Mutating a minibinder against an RCK N-terminal domain-containing protein

The target is an RCK N-terminal domain-containing protein from Bacilli.

Target sequence: MANSHQQQSFAVLGLGKFGMALPMALLQADQDVFLVIDSNEEVVNDVAHLVTHAVIADATDEDELRDLDIGSFDHVFVTMGENVEGSIITTMLAKKIGAPDVTTRANN

Starting minibinder sequence: NTIRVRNLNLPPINLSELPISETARQIRELIRAAVEAVEAEEGAPAPFWFILFDDDGNGKIDRIELFVEAPDGEVLFVFDKNGTLVEVQ

Predicted structure:
């Protein structure tokens, strides 16, 4: 019998300082990581086999975020590292597009 | 376990009335001021993370929760839609 917990979908916008740690933690918690985007091709290539979609994209570009349907995910993480202003822009775009839960983390 | 933070003397702003790029800049300034206040008290860099809320559901940011990690625990700053610090825990 399935318990009361349901699997939820995640999008991770930028891997920043966390690198693979965030997608790996979500997968270890039995959560779907449907989308990861990063502007760095090597980063995207490293995660591509772990997630449904790994895309090279500019997370501060509203049209790219709409094309990726980021509003459809249960949770959106914005983890673009030390680019705090860019992280805030991406967070606001995700909310504008309709993402119900957007969490942003930056490190010094 | 609340860290006492010195006053944040930022001019009032209305976050919901600004374009996205200007809102992001103002939020970055609020975050910088709060994090620097914690770093000044602790004498060390302070990692942080934040959540932007749209409590009214109108697509505009009306509350910011900023979490700053300090040695004796995490400090929570809450800013309202005017950028006013309304809670520190």
């Amino acid at each position: 019998m399935a318990n009361s917990h349901q699997q939820q979908s995640f999008a991770v916008l930028g891997l920043g300082k966390f690198g693979m740690a965030l997608p790996m933690a979500l997968l270890q918690a039995d959560q779907d990581v449907f989308l990861v985007i990063d502007s760095n091709e090597e980063v995207v290539n490293d995660v591509a086999h772990l997630v449904t979609h790994a895309v090279i994209a500019d997370a501060t570009d509203e049209d790219e975020l709409r094309d990726l349907d980021i509003g459809s995910f249960d949770h959106v993480f914005v983890t673009m590292g030390e680019n705090v202003e860019g992280s805030i822009i991406t967070t606001m775009l995700a909310k504008k597009i309709g993402a119900p839960d957007v969490t942003t983390r930056a490190n010094n | 376990n609340t860290i006492r933070v010195r006053n944040l003397n930022l001019p009032p702003i209305n976050l919901s009335e600004l374009p996205i790029s200007e809102t992001a800049r103002q939020i970055r300034e609020l975050i910088r001021a709060a994090v620097e206040a914690v770093e000044a008290e602790e004498g060390a860099p302070a990692p942080f993370w934040f959540i932007l809320f749209d409590d009214d559901g109108n697509g505009k940011i009306d509350r910011i929760e900023l979490f700053v990690e300090a040695p004796d625990g995490e400090v929570l700053f809450v800013f309202d839609k005017n950028g006013t610090l309304v809670e520190v825990q």

All structures and binding effects described here are computed by a model rather than measured.

The first design carries A24F and R28M, both in the binder's first helix. A24 rests against target I88 and I89, and R28 forms a salt bridge with target E85. Given these mutations, the model would expect greatly diminished binding. It finds no reliable placement for the binder. Phenylalanine may be too large for alanine's space, and methionine cannot keep the charge pairing, but the two effects cannot be separated.

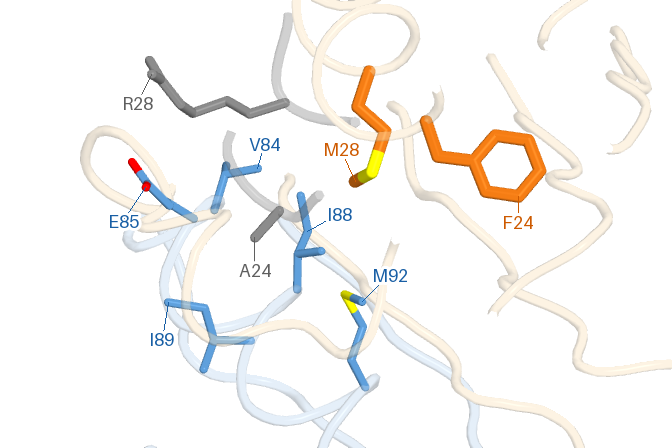
A24F and R28M laid onto the earlier pose near target E85, I88 and I89, with old side chains gray, new ones orange and target residues blue. Dashes in these pictures mark polar contacts in a single prediction; the text counts only contacts that most of the models share.

The next design makes one mutation in the same helix, I31R, where isoleucine only grazes target I88. In the prediction, this variant looks like a far worse binder than the parent sequence, meaning the best design so far. The bound arrangement is again uncertain. Perhaps a long, charged side chain cannot be accommodated among these particular neighbours.

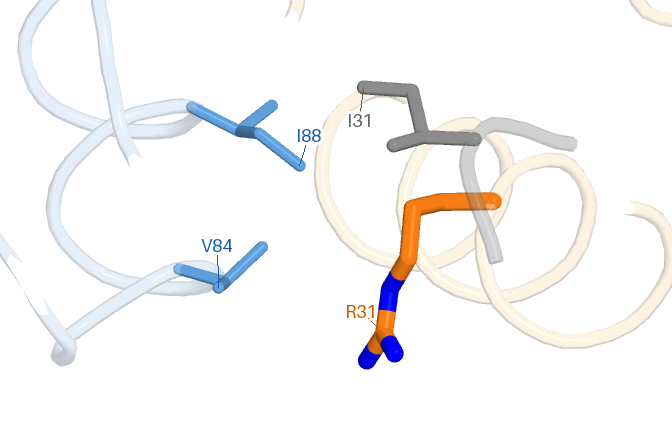
I31R beside target V84 and I88.

A24L, E39V, F50A and L52I are tried together. A24 touches target I88 and I89, and E39 hydrogen-bonds to target N108. On the binder's first strand, F50 contacts target I88 and T104, and L52 contacts target T91 and K95. As a result of these mutations, much of the predicted affinity is lost. No dependable complex emerges, though crowding at position 24 and removal of the ring at 50 are both plausible causes.

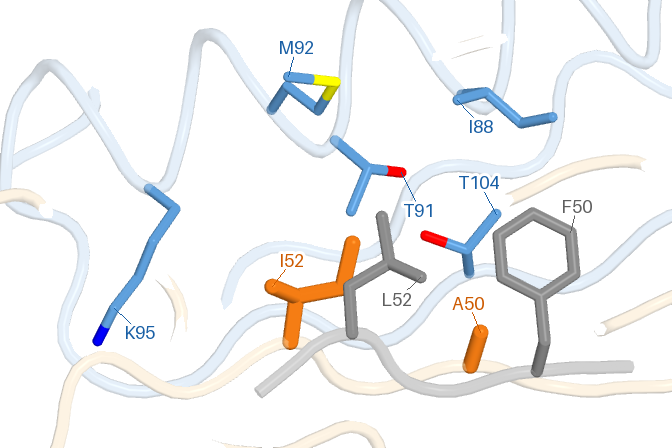
F50A and L52I with target I88, T91, K95 and T104.

I20E and S21L alter the early part of the helix, where I20 lies against target M92 and S21 brushes target E85. The model flags this pair for a possible affinity loss. E20 keeps the contact with target M92 and adds a salt bridge to target K96, while L21 makes little contact. The bridge may not repay the cost of putting a charge against a hydrophobic surface.

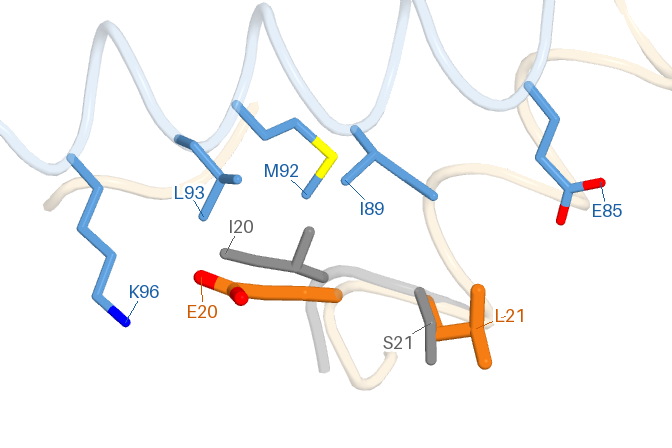
I20E and S21L near target E85, I89, M92 and K96.

Another design combines R28K and I31R in the helix with L52K and F53L in the strand. Beforehand, R28 pairs with target E85 and L52 contacts target T91 and K95, while I31 and F53 only skim target I88 and K95, respectively. The thing to know about this set is that it strengthens the predicted interaction, so it becomes the parent sequence.

K28 lies against target V84 and E85, and R31 touches target V84 and hydrogen-bonds to target N108, which E39 releases. K52 forms a salt bridge with target D101. L53 meets target T91 and M92 and takes over the backbone bond to target K95, suggesting that the strand has slid along by one residue. Binder L15 also gains contacts. Notice that I31R, very unfavorable alone, now belongs to a favorable combination. Its effect seems to depend on context, and no single mutation can take the credit.

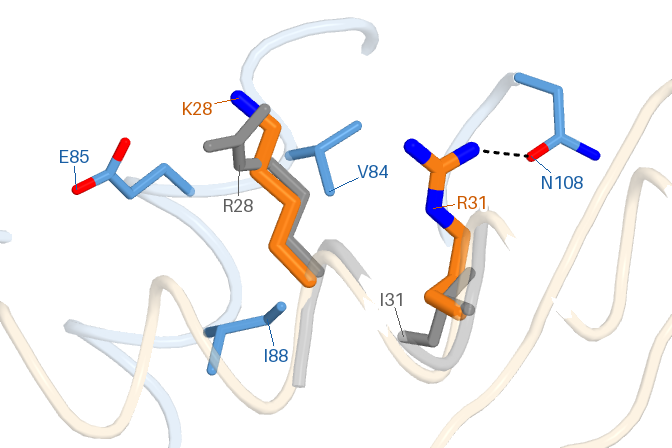
R28K and I31R with target V84, E85, I88 and N108.

On this parent sequence come I13V and W49I. I13 sits in a loop with no lasting target contact, while W49 now spreads across target V84, T104, A106 and N108 and hydrogen-bonds to target A106 and N107. Given these mutations, the model would expect improved binding, and both are carried forward. I49 touches target A106, and its backbone bonds to target A106 and N107. R31 gains a bond to the backbone of target A106, and P47 one to target N107, although L15 loses its contacts. The smaller side chain may let the target loop settle closer, but a contribution from V13 cannot be excluded.

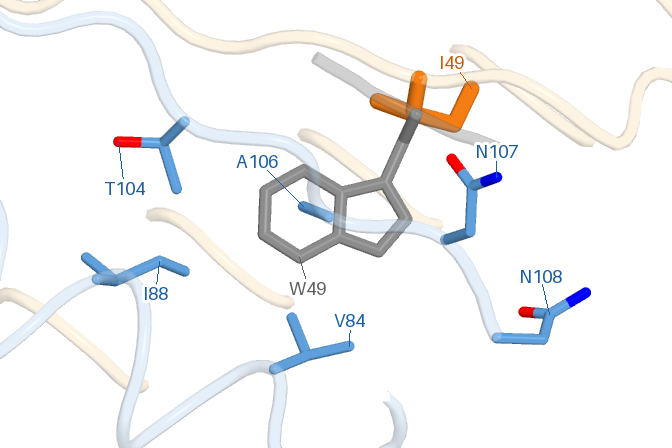
W49I among target V84, T104, A106, N107 and N108.

R31I, I49W, K52L and L53F restore four starting residues. In the parent sequence, R31 and I49 hold the target loop from A106 to N108, K52 bonds to target D101 and T103, and L53 touches target T91. This variant looks like a worse binder to the model. The binder shifts, W49 moves onto target R105, and L52 returns to target T91, while I31 and F53 contribute little. K28 gains a salt bridge to target E85, which apparently does not make up for the lost polar contacts.

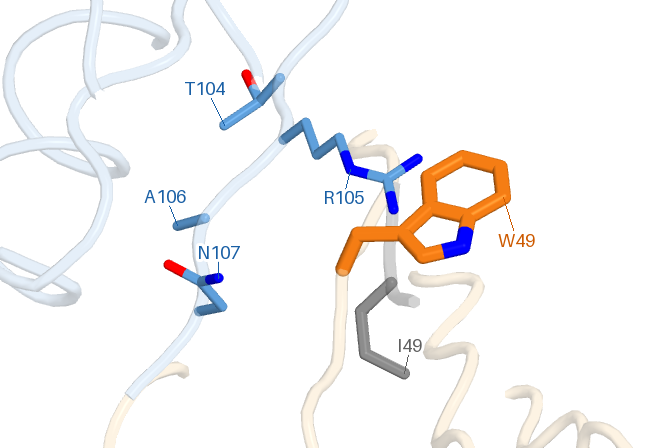
I49W beside target T104, R105, A106 and N107.

I20E is now tried alone, replacing an isoleucine that nestles against target M92 and L93. As a result, predicted affinity falls sharply. E20 again reaches target M92 and K96, but it also sits near the like charge of target E62, and R31 loses its bond to target N108. Repulsion and the loss of a hydrophobic side chain probably outweigh the salt bridge, so judge a new charge by its whole neighbourhood.

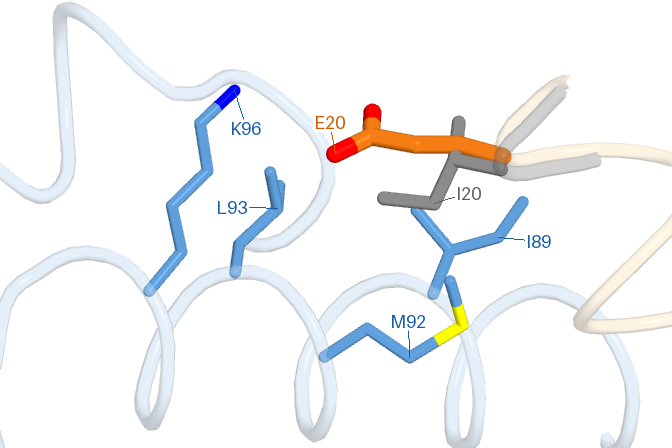
I20E with target I89, M92, L93 and K96.

R32D reverses the charge of a helix residue that has no stable contact with the target. The model flags it for a possible affinity gain, and it joins the parent sequence. D32 makes no stable contact either, so the contacts do not explain this result.

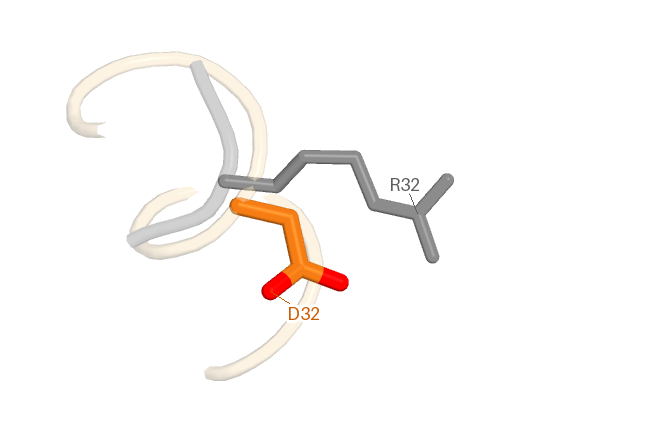
R32D, with no target residue close enough to be drawn.

The next design contains S21P, R31I, I49F and K52F. S21 lightly touches target E85, R31 and I49 bond to the target loop, and K52 bonds to target D101 and T103. The thing to know here is that the modelled interaction becomes much weaker. The binder moves, placing F49 on target R105 and F52 on target I88, T91 and M92, while P21 and I31 hardly engage. The added hydrophobic contact seems a poor exchange for the hydrogen bonds and salt bridge, and proline may also disturb the helix.

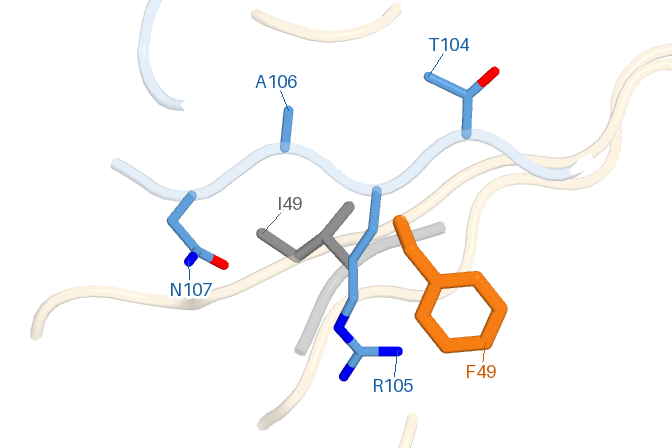
I49F near target T104, R105, A106 and N107.

S21K and T23Q lengthen two helix side chains. S21 is at the fringe of target E85, and T23 leans on target M92. Given this pair, the model would expect diminished binding. K21 only grazes target E85 and I89, and Q23 still meets target M92, so the contacts offer no clear cause.

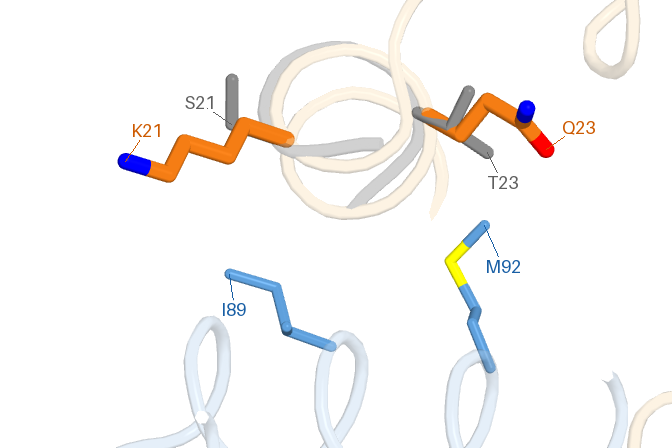
T23Q and S21K beside target I89 and M92.

I61R changes a binder loop residue that by now only brushes target M92. The variant looks like a worse binder than the parent sequence in the prediction. R61 actually makes fuller contact with target M92, but bringing a charge against a nonpolar side chain may cost more than that contact returns.

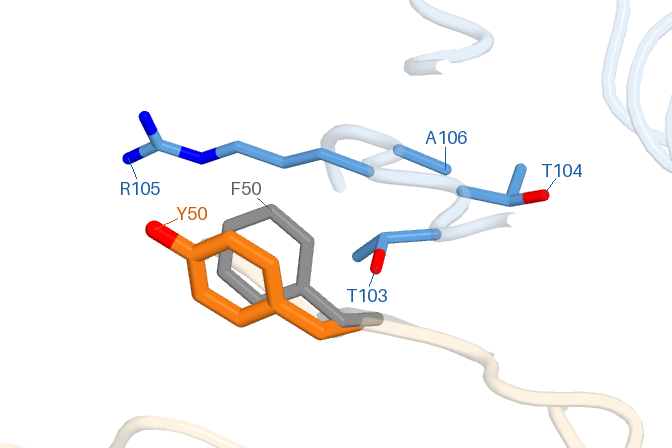
I61R beside target M92.

I20P replaces the isoleucine that covers target M92 and L93. As a result, predicted affinity is neither clearly gained nor lost, and the parent sequence keeps I20. P20 retains only a light touch on target M92. Close packing here thus seems dispensable, and the trouble with glutamate more likely lies in its charge. Proline is also often tolerated near the beginning of a helix.

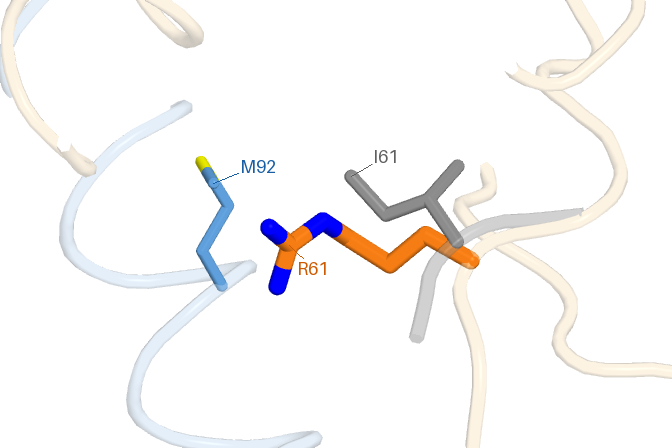
I20P with target I89, M92 and L93.

I20G is paired with F50Y. I20 contacts target M92 and L93, and F50 now lies along target R105. The model flags the pair for a possible large affinity loss. G20 scarcely reaches target I89 and M92. Y50 stays on target R105 and adds a hydrogen bond to it, but R31 loses its hold on target A106 and N108. Glycine may loosen the helix, or the new hydroxyl may pull the strand out of position.

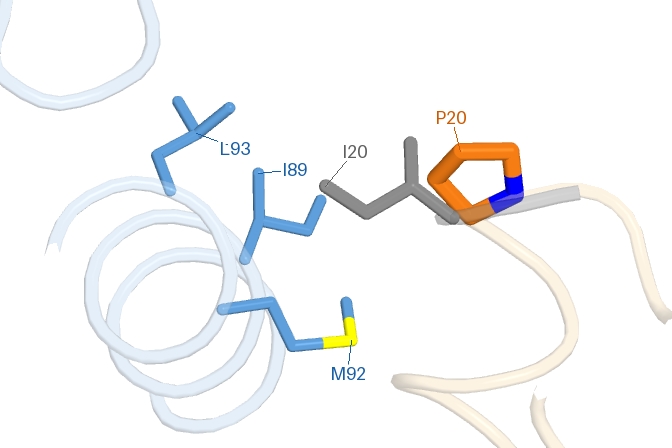
F50Y near target T103, T104, R105 and A106.

F50G and I61L change the ring resting on target R105 and the loop residue skimming target M92. The thing to know about these mutations is that they greatly weaken the predicted interaction. G50 makes only faint contacts, L61 has no lasting ones, and R31 again lets go of the target loop. Glycine removes packing and favors strands poorly, making it the likelier cause, although it is not tested alone.

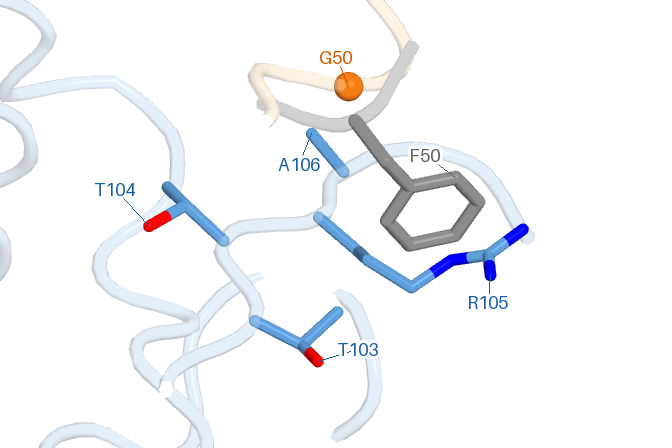
F50G alongside target T103, T104, R105 and A106.

A24W and I49D alter helix and strand together. A24 fits against target I88 and I89, while I49 contacts and bonds to target A106 and N107. Given both mutations, the model would expect severely diminished binding. It cannot place the binder with any certainty. Tryptophan probably crowds the target helix, and aspartate is a poor substitute for a hydrophobic, strand-favoring residue.

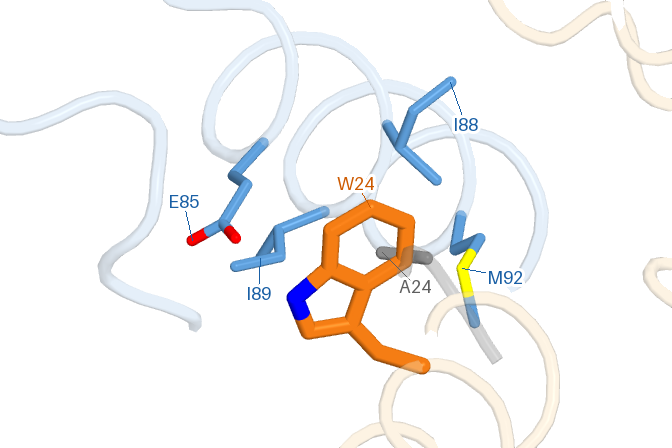
A24W with target E85, I88, I89 and M92.

Another design brings together A24S, P47A, F48R and L53Y. A24 sits on target I88 and I89, the P47 backbone bonds to target N107, F48 grazes that same residue, and L53 touches target T91 and M92. To the model, this variant looks like a far worse binder than the parent sequence. There is no trustworthy structure to inspect. Polar groups at positions 24 and 53 may suit their largely nonpolar surroundings badly, but any of the four mutations could contribute.

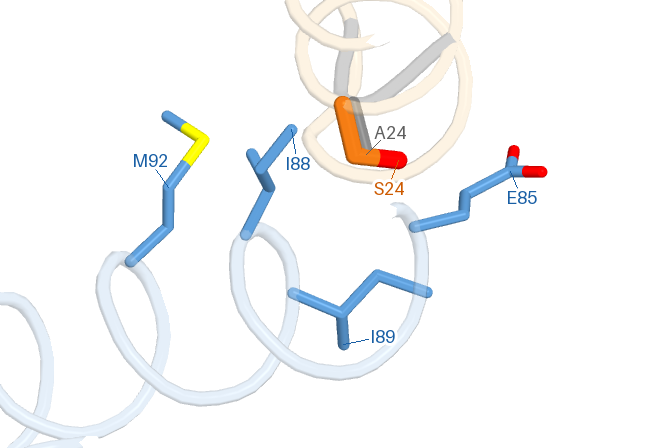
A24S near target E85, I88, I89 and M92.

The best design overall is the one completed by R32D. It carries I13V, R28K, I31R, R32D, W49I, L52K and F53L, has a confidently modelled interface, and is predicted to bind far better than the starting sequence.

Final sequence: NTIRVRNLNLPPVNLSELPISETARQIKELRDAAVEAVEAEEGAPAPFIFIKLDDDGNGKIDRIELFVEAPDGEVLFVFDKNGTLVEVQ

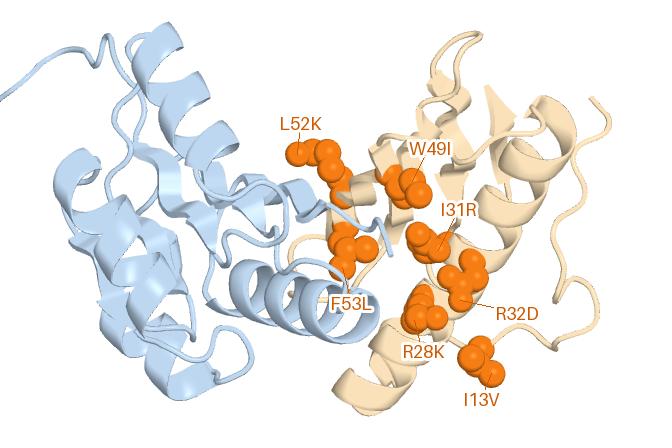
The whole final complex, with the target pale blue, the binder pale orange and side chains that differ from the start as orange spheres.

The predictions favor a binder that covers the target's hydrophobic helix face, at I88, I89, M92 and L93, with uncharged side chains. Binder I20, T23, A24, I27, I51 and L53 do this job. Position 20 tolerates proline, whereas alanine is the safest choice at 24: every design replacing it fares far worse, though always with other mutations present.

They also favor a binder strand whose backbone pairs with target T104 and A106, with isoleucine at 49 and 51 and phenylalanine at 50 against target R105. Around this core belong long, basic side chains, supported as a group: K28 by target E85, R31 bonding to target A106 and N108, and K52 pairing with target D101. Aspartate is preferred to arginine at binder position 32, for no visible reason. The predictions argue against glutamate at 20 and arginine at 61 and, less directly, against bulk at 24, glycine at 20 or 50, and trading the polar contacts of R31 and K52 for hydrophobic ones.